# Refining an antibody against a bacterial ferredoxin-type domain

## The covered surface and the starting interface

The surface this binder covers is a patchwork: greasy loop residues in the middle, acidic helix residues around them, and an aromatic patch to one side. It belongs to a bacterial 4Fe-4S ferredoxin-type domain-containing protein, from a family known for holding iron-sulfur clusters. The binder is an antibody Fv, with a heavy chain (H:) and a light chain (L:). All structures and outcomes here were computed, not measured, so experiments could disagree.

Target sequence: MSLRKDDVFIAVELSDAVAGDPALGAKLDEVCPVGIFKGTESGADIVQENLDECVLCGLCYDAAPEGGVAVLKLYEDGAPLR

Starting binder, heavy then light chain: VH: EVQLVESGGGLVQPGGSLRLSCAASEFTISDYFMSWVRQAPGKGLEWVSVIFKKGFTLYADSVKGRFTISRDNSKNTLYLQMNSLRAEDTGVYYCARTEKLTFDYWGQGTLVTVSS VL: DIQMTQSPSSLSASVGDRVTITCQASQDIVRRLNWYQQKPGKAPKLLIFDASNLQTGVPSRFSASGSGTDFTFTISSLQPEDIATYYCHQGLIYPWTFGQGTRLEIK

Folding the sequences together gives this model.
Amino acid sequence: MSLRKDDVFIAVELSDAVAGDPALGAKLDEVCPVGIFKGTESGADIVQENLDECVLCGLCYDAAPEGGVAVLKLYEDGAPLR
Amino acid sequence: EVQLVESGGGLVQPGGSLRLSCAASEFTISDYFMSWVRQAPGKGLEWVSVIFKKGFTLYADSVKGRFTISRDNSKNTLYLQMNSLRAEDTGVYYCARTEKLTFDYWGQGTLVTVSS
Amino acid sequence: DIQMTQSPSSLSASVGDRVTITCQASQDIVRRLNWYQQKPGKAPKLLIFDASNLQTGVPSRFSASGSGTDFTFTISSLQPEDIATYYCHQGLIYPWTFGQGTRLEIK
């Protein structure tokens, strides 16, 4: 089971492994310039109200293991940013 | 009412440096993205740089490595350090408040002239 | 980079006329398009954001529409104070690019 939040513009997904890892949650919190990720004691949350500020920079991909995060471009039929 | 006031423009030789300031009032600059946008004489608008709420920065390719955007939150002031200036950097430099990638408030601009 | 192309580059119209300016993006920008007005010797001013939303304090004679790549901006009844250059601007992907501008004059 993965964590996902959708806005009109993008959707963001975290794998179960990333969503449940406080170290990765903290790293995602640190690297996202617009605050889409929140590090928690149990892992990571996705901040719904900040999804529309995403600048498609890909820093979250760099911070997580392959397949651990996806930014889906809903205006391109859900095509992933990477 | 939101106000942005630029200063620090002037005449400078190629290769020189200038530091622009933008004093903000009626809002806290760290709550917003803040941008510099420039306009060459008789030309259109060009985005130059942005600083995000958390301090991350982006630059247009034409200025990357030469310009540095920064802010002093205690003075509610945005800065643009411009080094290695070129003739093509000539223009009016506007400070703009940015919300959802939209420039909703602009200063009046400060003129930078790079000329031998 | 996303290229923004405005049409026309300039136009003259009479007070009371309906004025339409178009903006075309080189790729799909959804509704991330803004319109700015720049009066002679002044800073730009935001009029319209997210393709069709009127900024607070902007007169209702201004409107806009579109999505994807094709956008329009309309002044329903031109007023003398509307002499300006109008710019479209995409807010989807940096560098956030402007159209070349449309210079509007009153004849």

Residues are numbered sequentially along each chain, not by an antibody scheme. Numbers without a prefix belong to the target.

In the starting model, H:F52 sat against target P33, V34 and V55, with H:F33 on V34 and H:F56 on P33 and L59. H:K54 paired with acidic D29, and H:K100 with D52. H:L101 and L:W96 touched V55, and L:I93 touched L56. On the light-chain side, L:V30 lay on Y75, L:L92 on F9 and Y75, and L:R32 on F9. Each round below applied its mutations to the best design so far, called the reference.

## The second heavy-chain loop and the proline-valine patch

In round 1, the H:F52Y, L:L92E variant of the binder was predicted to lose affinity, so the reference stayed. H:F52, in the second heavy-chain loop, had filled a nonpolar patch of P33, V34 and V55; L:L92, in the third light-chain loop, had rested on F9 and Y75. The variant's arrangement was not modelled reliably, so its new contacts are unknown. Probably both changes put polarity where the target offers mostly greasy surface, most sharply the acid at L:92.

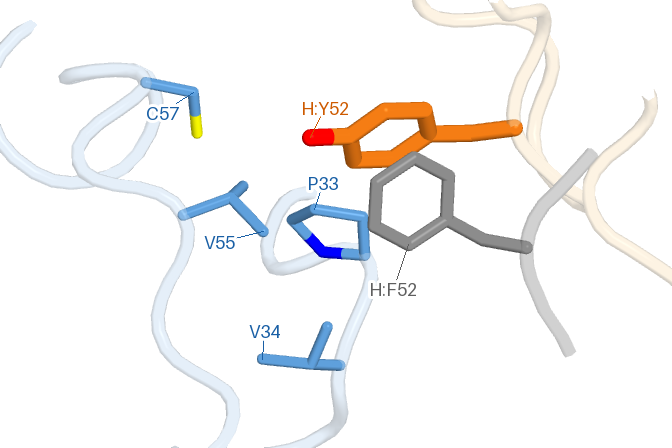
H:F52Y near target P33, V34, V55 and C57, with the old side chain in gray, the new one in orange and the target in blue. In every panel, a dashed line is a polar contact in that particular model; the text goes by what most predictions agree on, which may be fewer bonds.

Round 2 combined H:F52R, H:K100H and L:V30F. Predicted binding strength for this variant seemed lower than for the reference, which was kept. The mutations touched three separate contacts: the P33-V34-V55 patch, the H:K100 salt bridge with D52, and the packing of L:V30 on Y75. With no dependable model of the result, blame cannot be divided, though a charged arginine is a poor chemical match for the nonpolar patch.

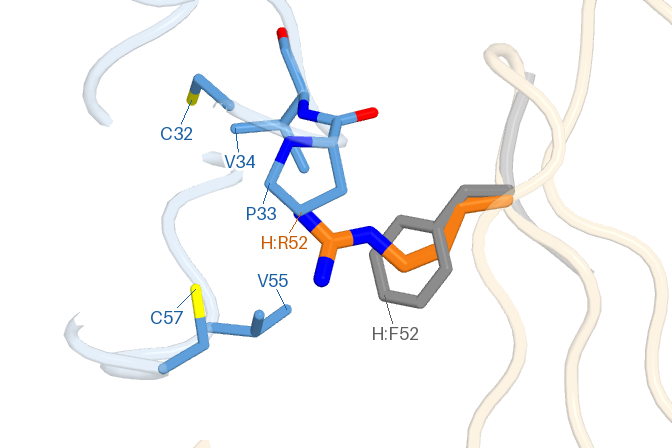
H:F52R, laid onto the earlier design's pose, with target C32, P33, V34, V55 and C57.

Round 3 stayed within one loop. What H:F52Y, H:K54R and H:F56Y together did to predicted binding was weaken it, and the reference did not change. H:K54 had paired with D29 and bonded to the backbone of D29 and C32, while H:F56 had covered P33 and L59. Arginine keeps the positive charge, so the two added tyrosine hydroxyls, facing nonpolar neighbors, are the likelier problem. The variant's own contacts could not be trusted to settle it.

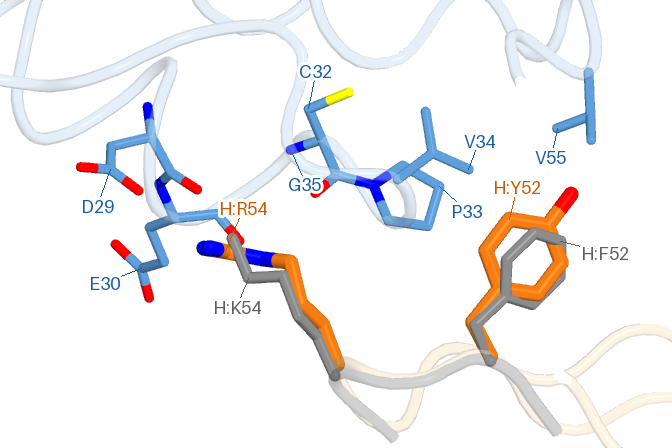
H:K54R and H:F52Y, laid onto the earlier design's pose, with target D29, E30, C32, P33, V34, G35 and V55.

## Heavy-chain charges and the acidic residues

In round 4, the predicted outcome of H:F33K, H:K100N and L:W96V was no real change in binding to the target, and the mutations were not carried forward. H:F33 left V34, and its lysine replacement lay against E53. H:N100 made only loose contact with D52, where H:K100 had formed a salt bridge, and L:V96 no longer reached V55. Nearby, H:F52 lost P33, while H:F56 exchanged L59 for V55. Gains and losses may have offset one another, but the contacts do not prove it.

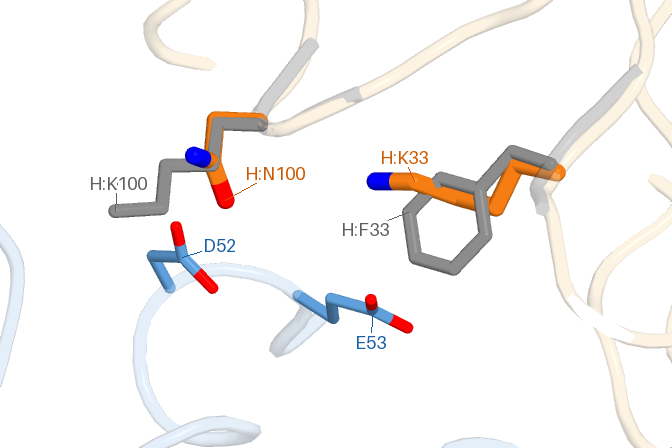
H:F33K and H:K100N near target D52 and E53, with the old binder laid onto the new pose.

Affinity annotation for round 5 (H:K54Y, H:K100N): predicted decline from the reference, which therefore stood. Both mutations removed a positive charge that had faced an acid, D29 for H:K54 and D52 for H:K100. Losing both pairings is a plausible cause, although the variant had no trustworthy pose to confirm it.

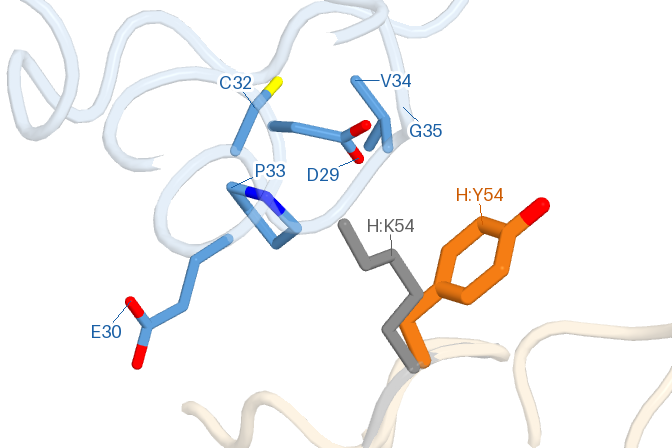
H:K54Y, laid onto the earlier design's pose, with target D29, E30, C32, P33, V34 and G35.

The short version for round 6 (H:K53Y, H:E99K): likely better binding. This pair became the new reference. H:K53 had been only loosely near E53; H:Y53 instead approached V34 and G35, also loosely. H:E99 had made no lasting contact, while H:K99 came near E53. The backbone of H:K100 also gained a hydrogen bond to E53. Swapping a negative charge for a positive one beside an acidic surface probably helped, but the two mutations were not tested apart.

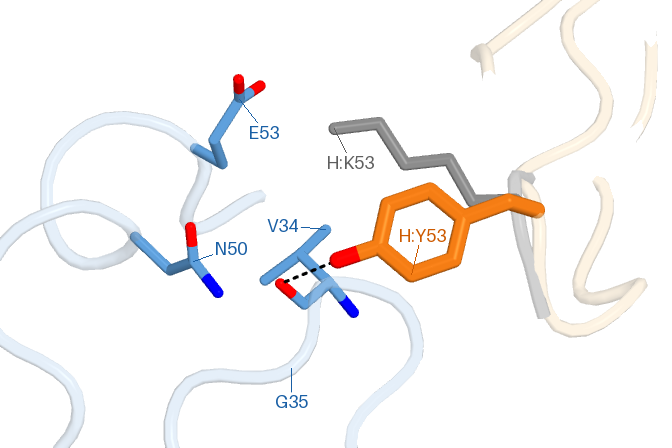
H:K53Y near target V34, G35, N50 and E53.

## Where the second heavy-chain loop meets the third loops

In round 7, the H:F52W, L:L92N variant was predicted to lose a great deal of affinity, and the reference was retained. H:F52 still covered P33, V34 and V55, and L:L92 now packed on F9 alone. Tryptophan is greasy but larger than phenylalanine, so it may not have fitted; asparagine brought polarity to an aromatic neighbor. No reliable model of the variant was available to test either idea.

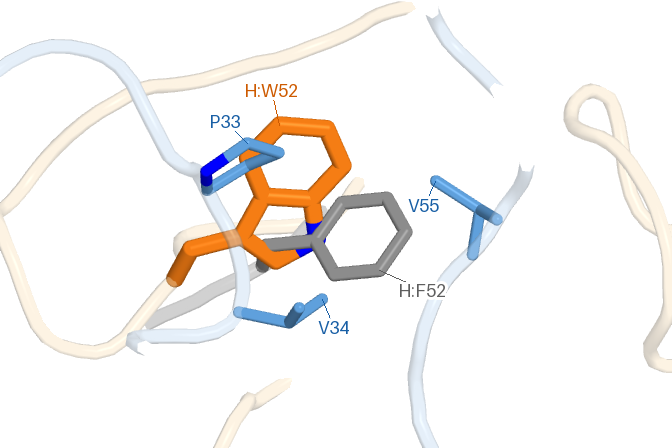
H:F52W near target P33, V34 and V55.

Round 8 joined H:L101K with L:L92M. Predicted binding strength seemed higher than for the reference, and the pair was carried forward. H:L101 had only grazed E53, whereas the side chain of H:K101 lay against E53 and bonded to the backbone of D52 and C54. L:M92 kept F9 and regained Y75. These gains came despite losing the H:K100 salt bridge with D52 and the contact of L:W96 with V55. A positive charge suits this acidic spot, and a flexible nonpolar chain suits the aromatic pair, but their shares are unknown.

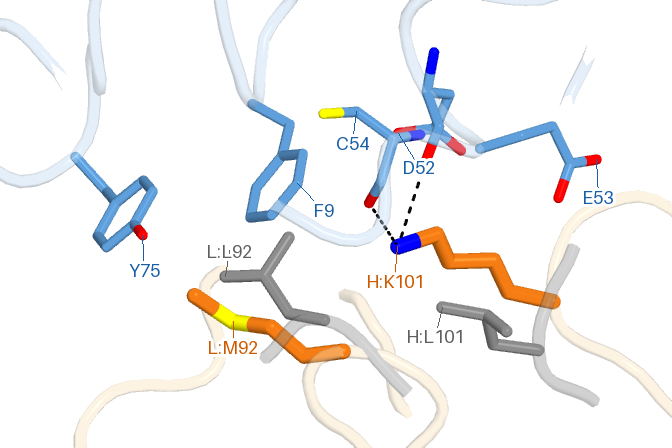
H:L101K and L:L92M near target F9, D52, E53, C54 and Y75.

What round 9's H:F52W and H:K54Y did to predicted binding was weaken it severely, leaving the reference in place. One replaced the phenylalanine on P33, V34 and V55; the other removed the lysine paired with D29. Added bulk and lost charge could each have hurt, but the new arrangement was too uncertain to tell.

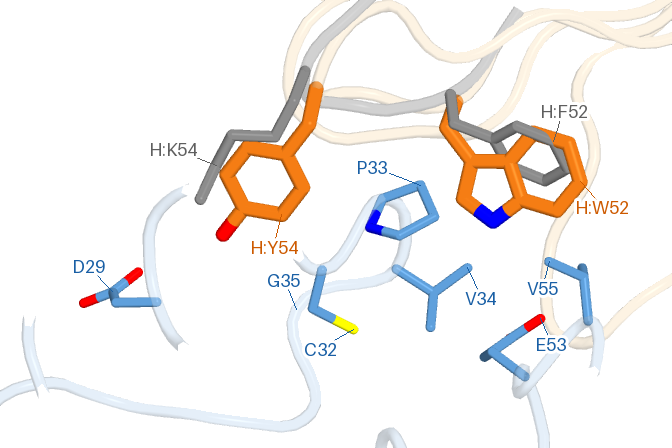
H:F52W and H:K54Y, laid onto the earlier design's pose, with target D29, C32, P33, V34, G35, E53 and V55.

In round 10, the predicted outcome of H:Y53N and H:K100N was a large loss of binding to the target, and neither was kept. H:Y53 had packed on V34 and shared a backbone-to-backbone hydrogen bond with P33; H:N53 merely grazed P33. H:K100 had bonded through its side chain to the backbone of E49 and through its own backbone to E53, but H:N100 held nothing steadily. H:K101 gained a salt bridge with E53 and gave up its bond to C54. The lost contacts at both mutated positions plausibly outweighed that gain.

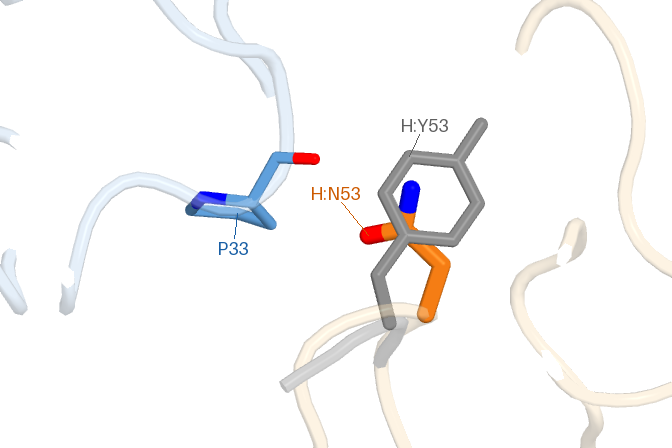
H:Y53N near target P33, with the old binder laid onto the new pose.

## The first loops and their neighbors

Affinity annotation for round 11 (L:R32P, L:Y94R): predicted decline from the reference, which was unchanged. L:R32 had covered F9 and paired with D52; L:P32 did neither. L:Y94 had packed on V55, while L:R94 brushed V55, L56 and C57. The missing charge pair and the weaker nonpolar contact both fit the result, without separating the mutations.

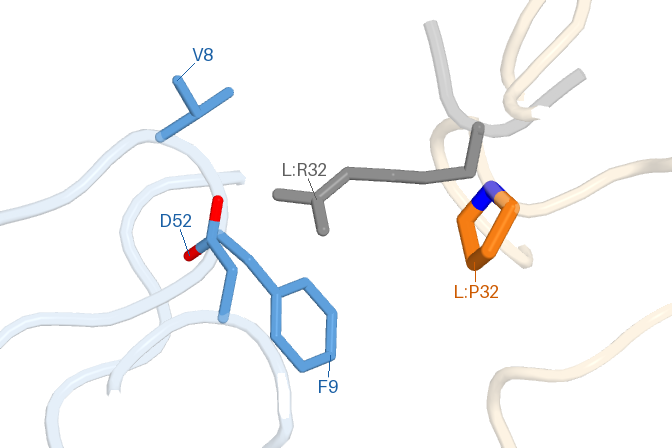
L:R32P near target V8, F9 and D52.

The short version for round 12 (H:F33L, H:F52A, H:K54N): likely worse binding. The reference remained. H:L33 only skimmed P33 and V34, and the small H:A52 kept P33 but lost V34 and V55. H:N54 bonded to the backbone of E30 and C32 and touched P33, yet had no charge to pair with D29. Less nonpolar coverage and one fewer salt bridge probably combined here.

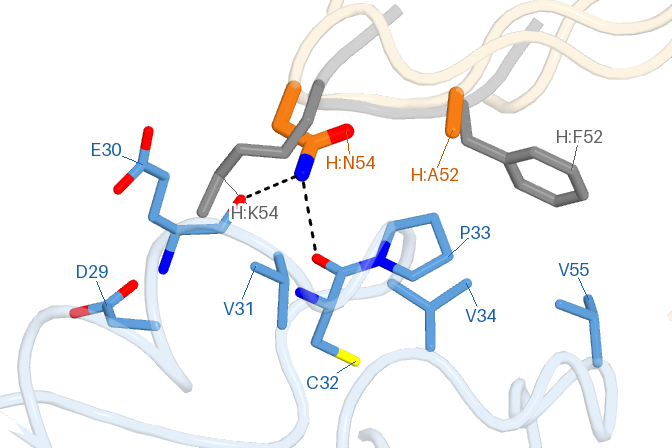
H:K54N and H:F52A near target D29, E30, V31, C32, P33, V34 and V55.

In round 13, the H:F33L, L:R32Y variant was predicted to keep its affinity, so there was no reason to replace the reference. H:L33 made no lasting contact. L:Y32 stayed on F9, touched D52 and gained a hydrogen bond to D7, in place of the arginine's salt bridge with D52. Two backbone hydrogen bonds disappeared, from H:Y53 to P33 and from H:K100 to E53. The tyrosine's new contacts may have compensated.

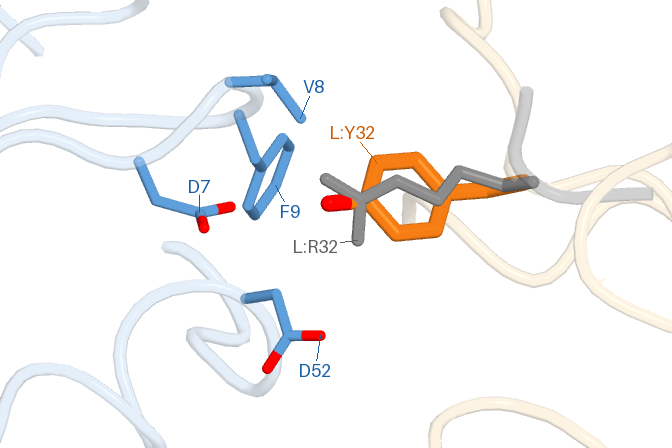
L:R32Y near target D7, V8, F9 and D52.

## The heavy-chain loop tip and the light-chain edge

Round 14 paired H:Y53V with H:K54R. Predicted binding strength seemed lower than for the reference, which held its place. H:V53 lost both the packing on V34 and the backbone bond with P33. H:R54 kept the salt bridge with D29 and bonded to the backbone of D29 and C32. The contacts therefore point toward position 53, where valine offers less surface than tyrosine, though the pair was never split.

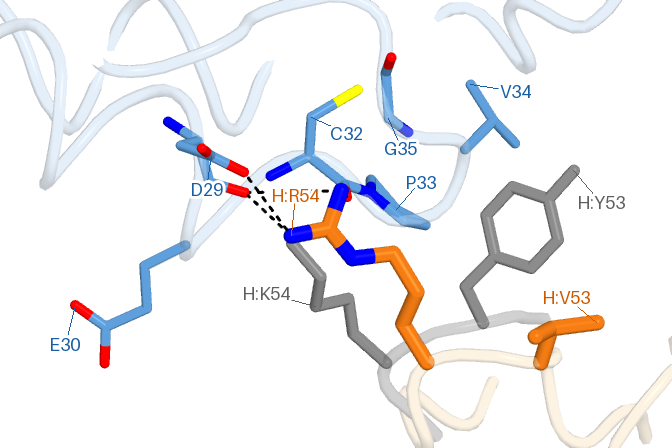
H:K54R and H:Y53V near target D29, E30, C32, P33, V34 and G35.

What round 15's H:K54H and L:M92W did to predicted binding was weaken it greatly, and the reference stayed put. Histidine is less reliably charged than lysine opposite D29, and tryptophan is bulkier and stiffer than the methionine resting on F9 and Y75. Either could explain the drop; the variant's pose was too unsure to choose.

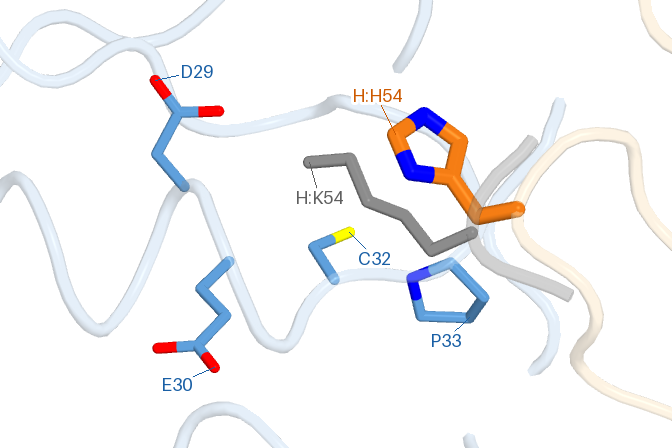
H:K54H near target D29, E30, C32 and P33.

In round 16, the predicted outcome of H:K101R, L:R32L and L:Y94N was a loss of binding to the target, and none was adopted. H:R101 kept the bonds to the backbone of D52 and C54 and the contact with E53, while also touching D52. L:L32 stayed on F9 without a charge for D52, and L:N94 barely met V55. H:K100 regained its salt bridge with D52, so the light-chain losses are the likelier cause.

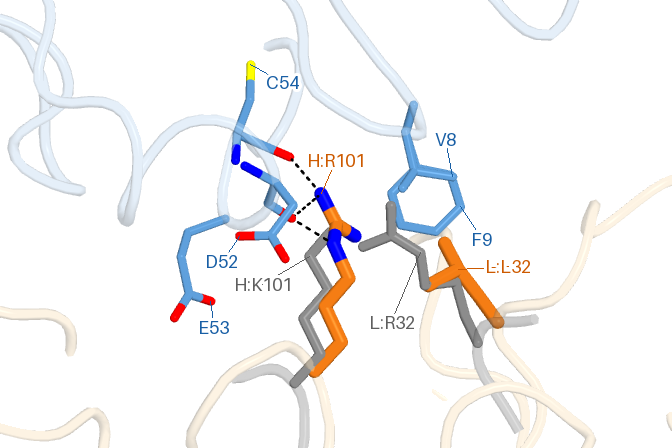
H:K101R and L:R32L near target V8, F9, D52, E53 and C54.

Affinity annotation for round 17 (H:K54R, L:R31Y, L:Y94Q): large predicted improvement over the reference, which this variant replaced. H:R54 kept the salt bridge with D29 and lay against E30. L:Y31 covered V8, where L:R31 had touched nothing steadily, and the side chain of L:Q94 bonded to the backbone of V55. H:K100 regained D52 and H:L58 reached V55, while L:R32 left F9. The added contacts plausibly explain the gain, but no single mutation can claim it.

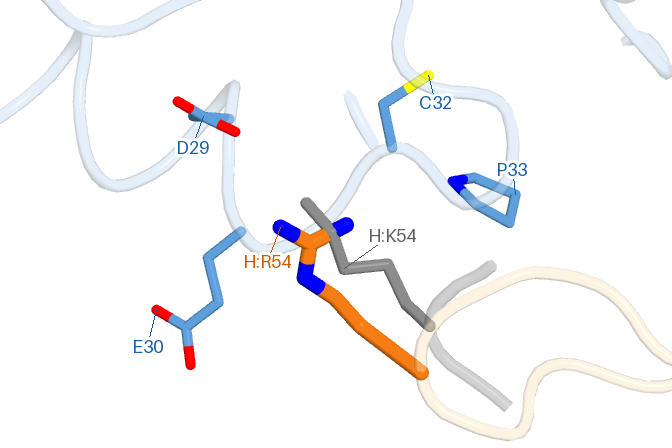
H:K54R near target D29, E30, C32 and P33.

## The resulting design

The round 17 variant was the best overall, predicted to bind far better than the start. It carries H:K53Y, H:K54R, H:E99K, H:L101K, L:R31Y, L:L92M and L:Y94Q.

Final binder, heavy then light chain: VH: EVQLVESGGGLVQPGGSLRLSCAASEFTISDYFMSWVRQAPGKGLEWVSVIFYRGFTLYADSVKGRFTISRDNSKNTLYLQMNSLRAEDTGVYYCARTKKKTFDYWGQGTLVTVSS VL: DIQMTQSPSSLSASVGDRVTITCQASQDIVYRLNWYQQKPGKAPKLLIFDASNLQTGVPSRFSASGSGTDFTFTISSLQPEDIATYYCHQGMIQPWTFGQGTRLEIK

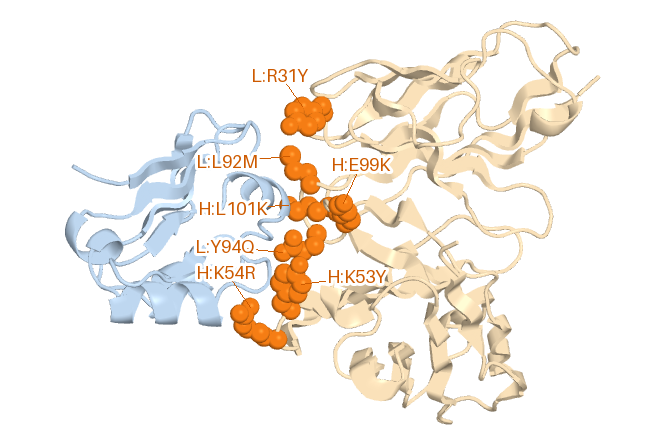
The whole final complex, with the target in pale blue, the binder in pale orange and the side chains that differ from the start as orange spheres.

## What this target wants from a binder

The predictions favor a phenylalanine at H:52, filling the patch of P33, V34 and V55. Every set that changed it, to tyrosine, arginine, tryptophan or alanine, was predicted worse, though always alongside other mutations. Beside it, H:53 favors tyrosine over asparagine or valine.

Around that core, the target's acids call for positive charge. H:54 should pair with D29: lysine and arginine both can, while sets with tyrosine, asparagine or histidine fared worse. Lysines at H:99 and H:101 came with gains near E53. Lysine at H:100 is a sensible default, but its replacement by asparagine was tolerated in one combination.

On the light chain, L:92 favors a flexible nonpolar side chain against F9 and Y75; avoid acidic, polar or very bulky replacements there. L:94 did best as glutamine, and L:31 as tyrosine, both within one successful set. H:33 and L:32 look more forgiving, since leucine and tyrosine there together left predicted affinity level. Most mutations were tested in company, so these are preferences to test singly, not settled rules.